# Mutating a minibinder against a bacterial peroxiredoxin

The target is a bacterial thioredoxin-dependent peroxiredoxin.

Target sequence: MTFLLPLFDIIQTDGAMIQIGDRIPEILGIDQDGNEVKRDDYRGRKIALYFYPKDNTSGCTAQACSLRDSHSTLRAAGYEIIGVSRDSAKSHRNFREKYELPFPLIVDEEVRLNELFGVWVEKSMYGRKYMGTERTTFLTDKEGVVTRIIRGKEVKTKDHADQILNG

Starting binder sequence: GREEVERDLENAFEYLVEKFEFPKDENVEENMKKVIKKLKKEFGKKYPGVKKELSKTFDEMFEFIQEMRKNQ

Predicted structure:
Amino acid sequence: MTFLLPLFDIIQTDGAMIQIGDRIPEILGIDQDGNEVKRDDYRGRKIALYFYPKDNTSGCTAQACSLRDSHSTLRAAGYEIIGVSRDSAKSHRNFREKYELPFPLIVDEEVRLNELFGVWVEKSMYGRKYMGTERTTFLTDKEGVVTRIIRGKEVKTKDHADQILNG
Amino acid sequence: GREEVERDLENAFEYLVEKFEFPKDENVEENMKKVIKKLKKEFGKKYPGVKKELSKTFDEMFEFIQEMRKNQ
Repeated sequence: MTFLLPLFDIIQTDGAMIQIGDRIPEILGIDQDGNEVKRDDYRGRKIALYFYPKDNTSGCTAQACSLRDSHSTLRAAGYEIIGVSRDSAKSHRNFREKYELPFPLIVDEEVRLNELFGVWVEKSMYGRKYMGTERTTFLTDKEGVVTRIIRGKEVKTKDHADQILNG
Repeated sequence: GREEVERDLENAFEYLVEKFEFPKDENVEENMKKVIKKLKKEFGKKYPGVKKELSKTFDEMFEFIQEMRKNQ
């Protein structure tokens, strides 16, 4: 038995991003009104934690409105909805007011949740490259353990509530 | 055909980035929406068979540029 093999394995297995089977963090973040959003506030409820690129854009608005329009159905199915983007608290308040969104939006300006959940990715359009949020929804069980991930091009923005309910 | 559409889209994207990436005044987003609306109309007339796909592409350009602006 060599000293290096156990140490090497330990080093190589550290630092995994949130995957199916992982529990979401106890402190998710701060919402649009400065309130802390905690995993344990939702114990006994499933969570749909969705990451989106930017307030007030066409796709992000369609997604939020889908979730709003079916909010009572989602809650009856046991889901609580939480949105996450890098926009400021002020932007989130305006977005929520304009579209009458009934769920909290976490302010992730420093990309902490984006990085932890592995959705802070390189984007490219016509040769321009920058880091941005890959539209992704994490679904949890009643204990906050991730059971499903809907990532990137798989996300159906206009039909997102149905996508969550029928999965 | 398809090569011409993609070249025109790339040129439109470069124009939008050049005009809207760096200005920070309150009207930039509204003005970009107005320009995109005009581009959608022009492209829809030139390429009527793919009008819906083009409209979606311009919406994606808007989102992309808005996210670029946030990263500054």

All structures and outcomes here are computed rather than measured, with each change in binding reflecting how a structure prediction model rates that variant's interface.

1. Problem: What does E29L, in the binder's second helix, do to the starting sequence? Solution: Predicted binding is greatly reduced. E29 only grazes the target's N56, yet with leucine there the binder can no longer be placed on the target with confidence. So slight a contact does not explain so large a loss. The starting binder remains the parent sequence.

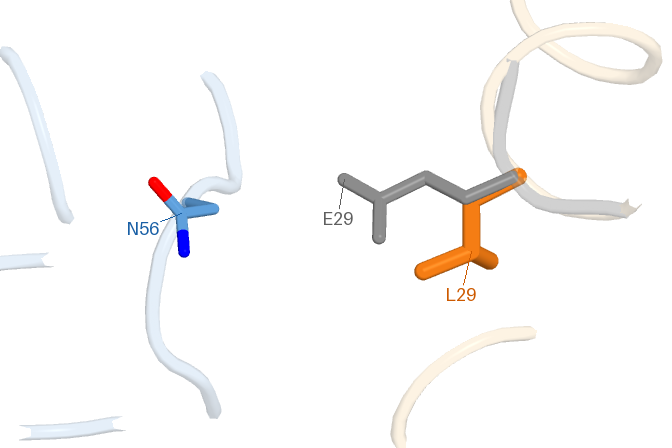
E29L laid onto the parent's pose near target N56, with the old side chain in gray, the new one in orange and the target residue in blue. In every panel, a dashed line is a polar contact in that particular model; the description keeps to bonds found in a majority of the models.

2. Problem: How does Q66W fare in the third helix? Solution: It is predicted to be neutral and is not kept. Glutamine rests against target K54 and T57, while tryptophan touches only K54. Elsewhere, binder E21 gains a hydrogen bond to target Y130 and binder E29 meets K54, but binder E67 loses contact with target P53. These shifts may cancel out.

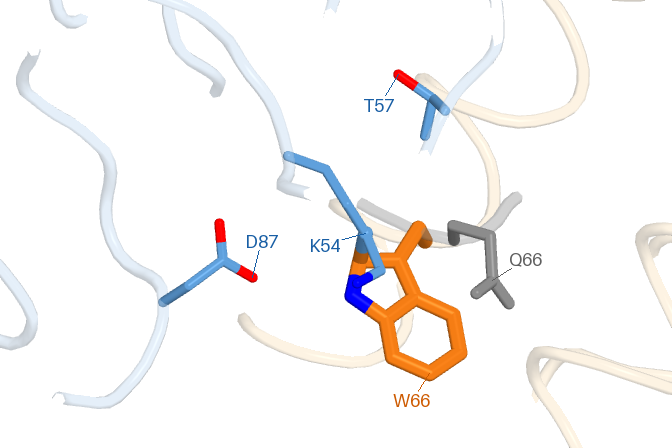
Q66W with target residues K54, T57 and D87.

3. Problem: What follows when E10K reverses a charge in the first helix? Solution: Predicted binding is improved, and this candidate becomes the parent sequence. Both side chains lie against target Y126, and binder V17 loses its contact with target R128, so the contacts offer no clear reason for the gain.

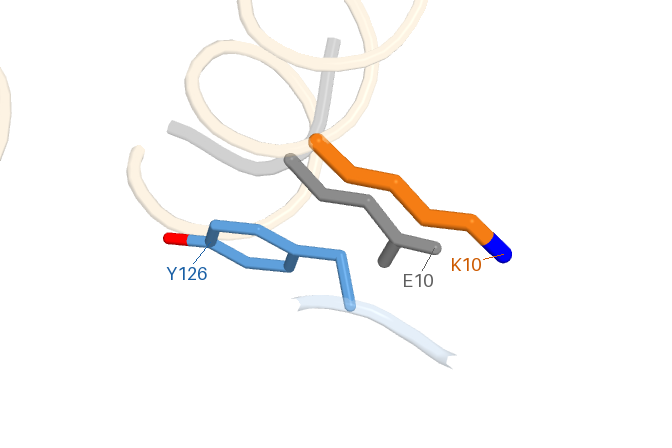
E10K beside target Y126.

4. Problem: Does N71S, near the end of the third helix, make a difference? Solution: Predicted binding is essentially unchanged, and the parent sequence stays. Like asparagine, serine forms hydrogen bonds to target R86 and the backbone of target M131, so the smaller polar group appears able to do the same job.

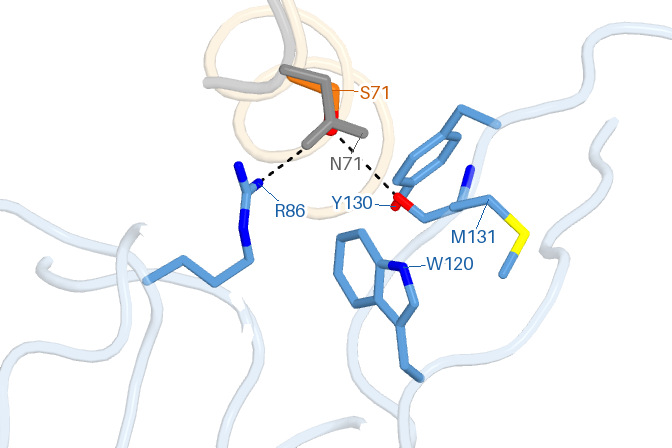
N71S with target R86, W120, Y130 and M131.

5. Problem: What is the effect of E63S in the third helix? Solution: It brings a large predicted loss and is set aside. E63 sits against target P53 and T57, hydrogen-bonds to T57 and forms a salt bridge with target R135. The serine candidate has no reliably modelled pose, plausibly because a short, neutral side chain supplies neither the packing nor the charge.

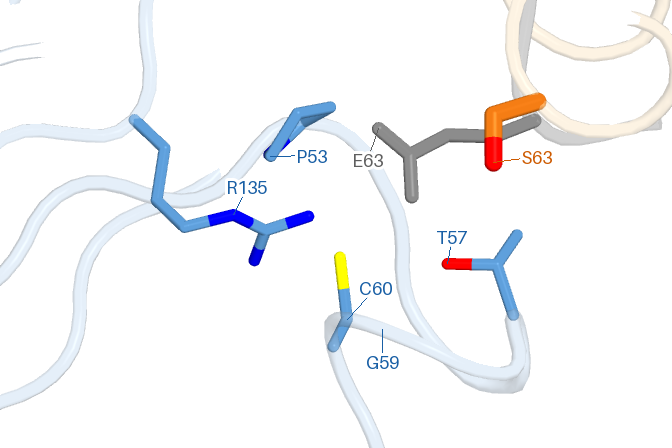
E63S among target P53, T57, G59, C60 and R135.

6. Problem: How does the first helix take L9Y? Solution: The mutation is predicted to be deleterious, so leucine stays. L9 packs against the ring of target Y126, whereas tyrosine hardly reaches it. A branched aliphatic group may fit this space better than a long, rigid ring.

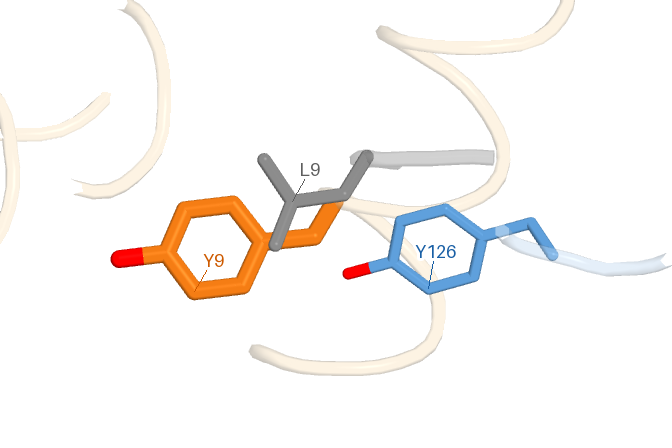
L9Y next to target Y126.

7. Problem: What happens with E21Y, in a binder loop? Solution: Predicted binding falls sharply, and the candidate is dropped. E21 forms a salt bridge with target R128, and with tyrosine in its place the binder's position becomes uncertain. An uncharged ring cannot replace that ion pair, which may help anchor the loop.

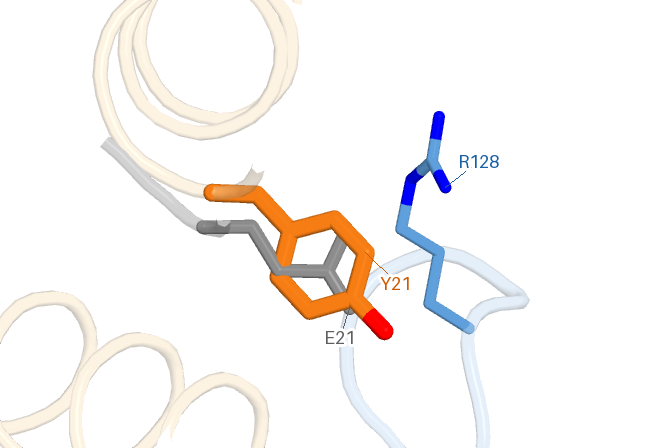
E21Y with target R128.

8. Problem: Does V5I, early in the first helix, change anything? Solution: The prediction is neutral, and valine is retained. Neither side chain makes a consistent contact with the target, which probably explains why an extra carbon matters little. Binder K70 picks up a contact with target K54, without evident benefit.

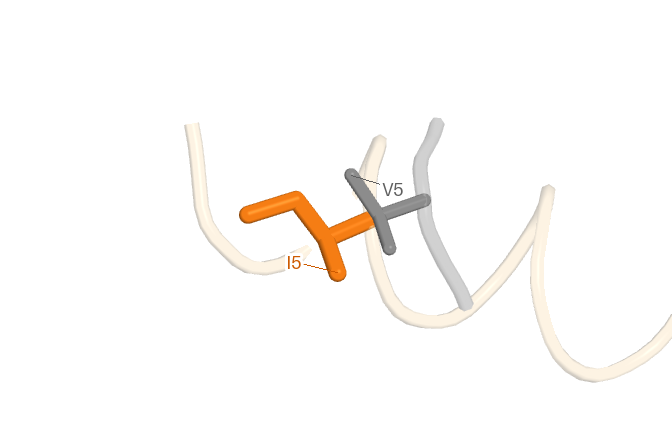
V5I, with no target residue near enough to be drawn.

9. Problem: What comes of exchanging aromatic rings in the first helix with F13W? Solution: Predicted binding is reduced, so the parent sequence stands. Tryptophan touches target M125, Y126 and R128, just as phenylalanine does, but binder F64 loses its contact with R128. The larger ring may disturb the way neighboring side chains share this patch.

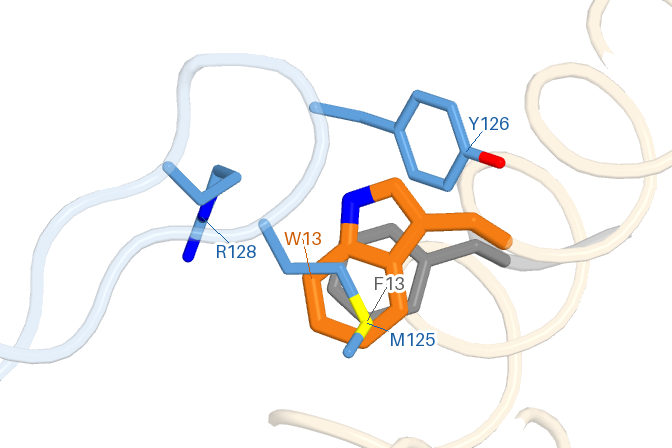
F13W against target M125, Y126 and R128.

10. Problem: How does N71Y in the third helix compare with the parent sequence? Solution: Predicted binding is about the same, and the mutation is not adopted. Hydrogen bonds to target R86 and the M131 backbone give way to packing against target R86 and W120, while binder K70 loses its salt bridge to target E109. The ring's packing may offset the lost polar contacts.

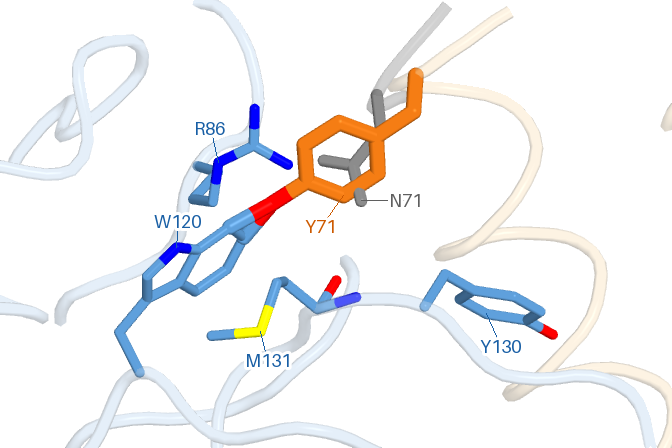
N71Y with target R86, W120, Y130 and M131.

11. Problem: What does D59T do in the third helix? Solution: It is predicted to be strongly deleterious and is discarded. Aspartate lies against target S58, which threonine only brushes. Binder E63 also loses contact with target P53 and gains a hydrogen bond to the backbone of target G59, and binder K33 is no longer near the like-charged target K98. The branched threonine may unsettle the local fit enough to outweigh these apparent benefits.

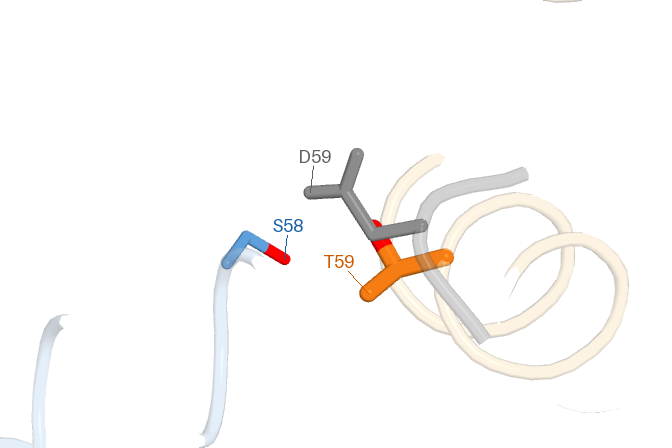
D59T beside target S58.

12. Problem: Where does K70L, also in the third helix, lead? Solution: The result is a large predicted gain, and the parent sequence now carries E10K/K70L. Lysine touches target R86, hydrogen-bonds to its backbone and pairs with target E109. Leucine gives up the polar bonds and packs against target K54 and R86. It probably suits their hydrocarbon stems while removing a positive charge from between two others.

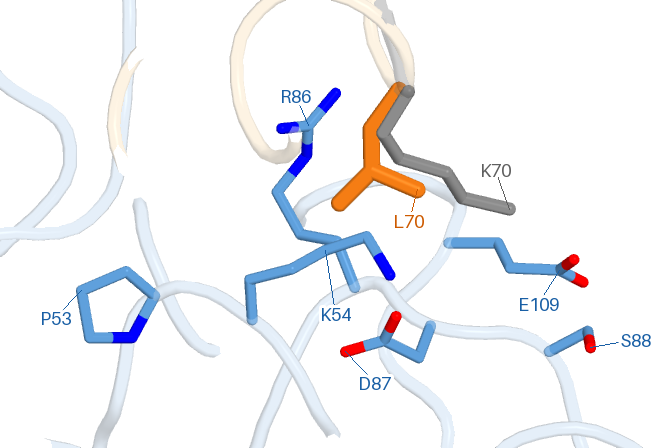
K70L with target P53, K54, R86, D87, S88 and E109.

13. Problem: How does F13H play out in the first helix? Solution: Predicted binding is much reduced, and phenylalanine stays. Histidine touches target Y126 and adds a hydrogen bond to it, but loses phenylalanine's contacts with target M125 and R128. Together with F13W, this suggests that the patch prefers a nonpolar ring of phenylalanine's size.

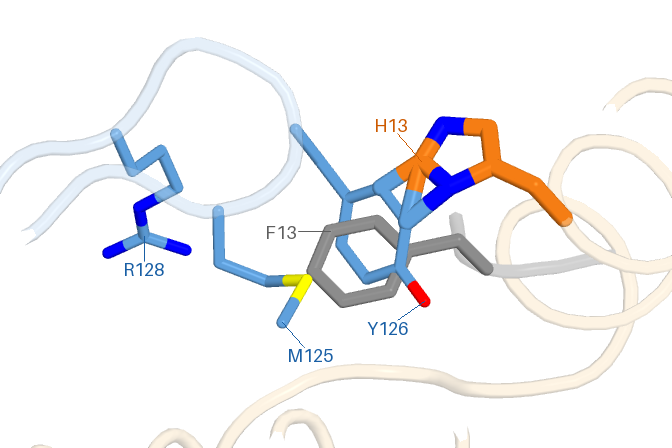
F13H with target M125, Y126 and R128.

14. Problem: What is the outcome of E67M in the third helix? Solution: A large predicted loss rules this candidate out. E67 packs against target P53, Y130 and G132, forms a salt bridge with target K123, and hydrogen-bonds to Y130 and the target's T133 backbone. Methionine merely touches P53 and K123. Target R128 gains a salt bridge to binder E14 but loses contact with binder M68. A long, nonpolar side chain may sit poorly among the polar groups around this position.

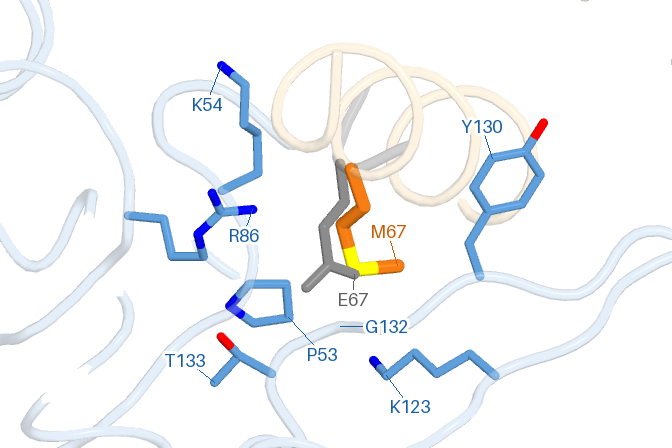
E67M among target P53, K54, R86, K123, Y130, G132 and T133.

15. Problem: What does trimming a third-helix side chain with Q66A do? Solution: It is predicted to be beneficial, making E10K/Q66A/K70L the parent sequence. Alanine keeps glutamine's contact with target K54. Meanwhile, binder E29 gains a salt bridge to K54, and binder K33 a hydrogen bond to the backbone of target N56. Alanine favors helices, and it may leave the second helix room for polar contacts that neither glutamine nor tryptophan encourages.

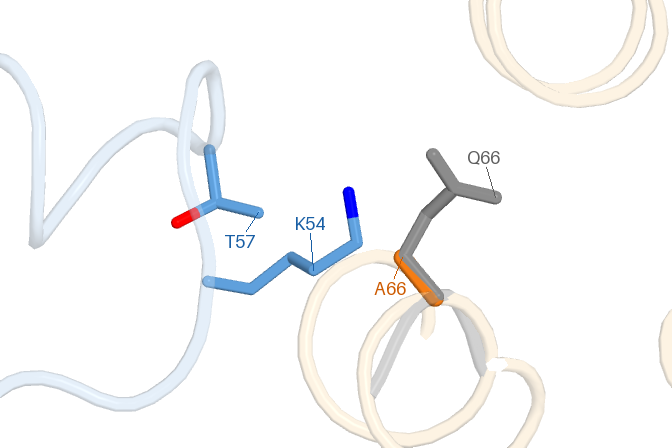
Q66A with target K54 and T57.

16. Problem: How does N71S behave in this parent sequence? Solution: It is again predicted to be neutral and is not carried forward. This time serine keeps the hydrogen bond to target R86 but loses the one to the backbone of target M131, suggesting that the latter contributes little.

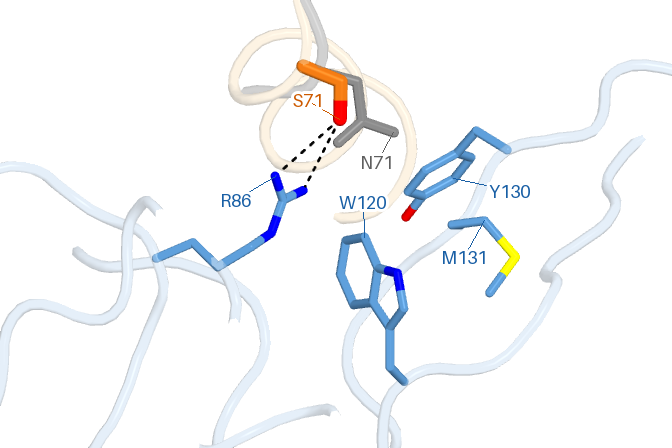
N71S near target R86, W120, Y130 and M131.

17. Problem: What does E67S do to the third helix's fit? Solution: Predicted binding is roughly unchanged, and glutamate is retained. Of glutamate's many contacts, serine keeps only the packing against target Y130. Hydrogen bonds from binder E63 to target T57 and from the binder's F64 backbone to Y130 also disappear. The contacts do not explain this tolerance, but it suggests that the E67M loss owes more to adding methionine than to removing glutamate.

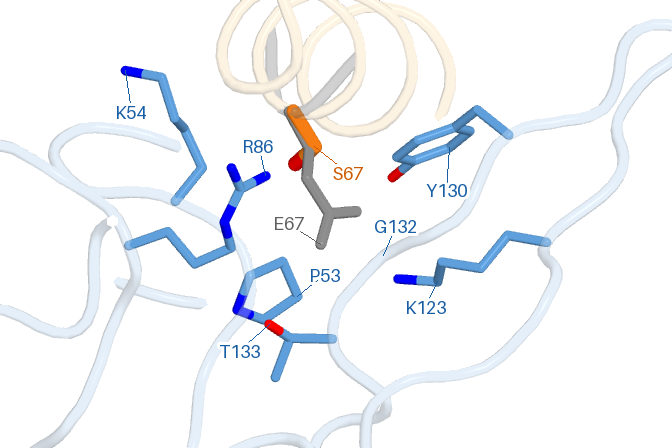
E67S among target P53, K54, R86, K123, Y130, G132 and T133.

18. Problem: What results from E63K, a charge reversal in the third helix? Solution: Predicted binding is reduced, and the parent sequence is kept. Lysine still lies against target P53 and T57, but lacks the hydrogen bond to T57 and puts a positive charge near target R135. Hydrogen bonds from binder D59 to target S58 and from the binder's F64 backbone to target Y130 are lost too. The retained packing may be why the loss is milder than with E63S, although the parent sequences differ.

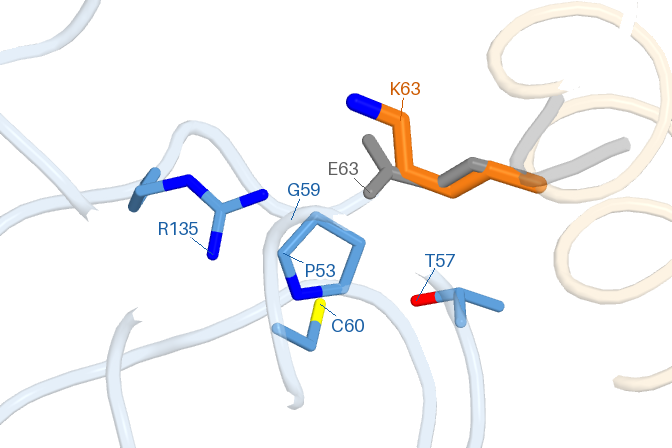
E63K with target P53, T57, G59, C60 and R135.

The best candidate overall is E10K/Q66A/K70L, with a confidently modelled interface and greatly improved predicted binding over the start.

Final binder sequence: GREEVERDLKNAFEYLVEKFEFPKDENVEENMKKVIKKLKKEFGKKYPGVKKELSKTFDEMFEFIAEMRLNQ

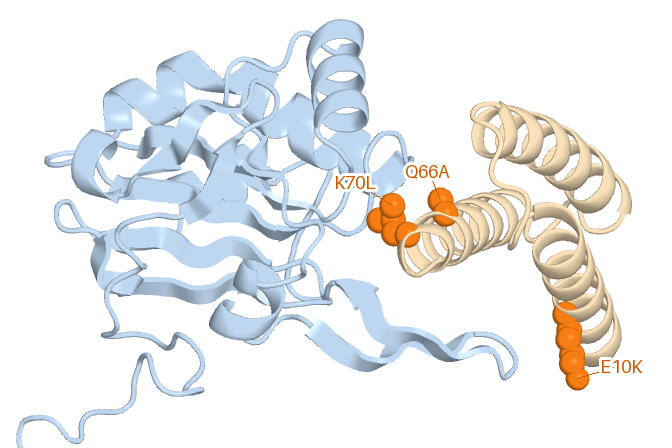
The whole final complex, with the target in pale blue, the binder in pale orange and the side chains that differ from the start as orange spheres.

Against this target, the predictions favor an interface carried mainly by the binder's third helix, with support from the first. The target's stretch from K123 to Y130 takes nonpolar packing from binder L9, F13, M61, F64 and M68. Of these, only positions 9 and 13 are varied, and they do best with leucine and phenylalanine. Acidic residues are preferred at binder positions 21 and 63, opposite target R128 and R135, and at 59, beside target S58.

Near target K54 and R86, the predictions favor aliphatic side chains on the binder: a small alanine at 66 and a leucine at 70. Lysine is preferred to glutamate at binder position 10, for unclear reasons. Position 71 accepts asparagine, serine or tyrosine, and position 67 accepts glutamate or serine. The changes to avoid, as modelled, are methionine at 67, tyrosine at 9, a larger or more polar ring at 13, and the tested replacements of the binder's acidic residues at 21, 29, 59 and 63.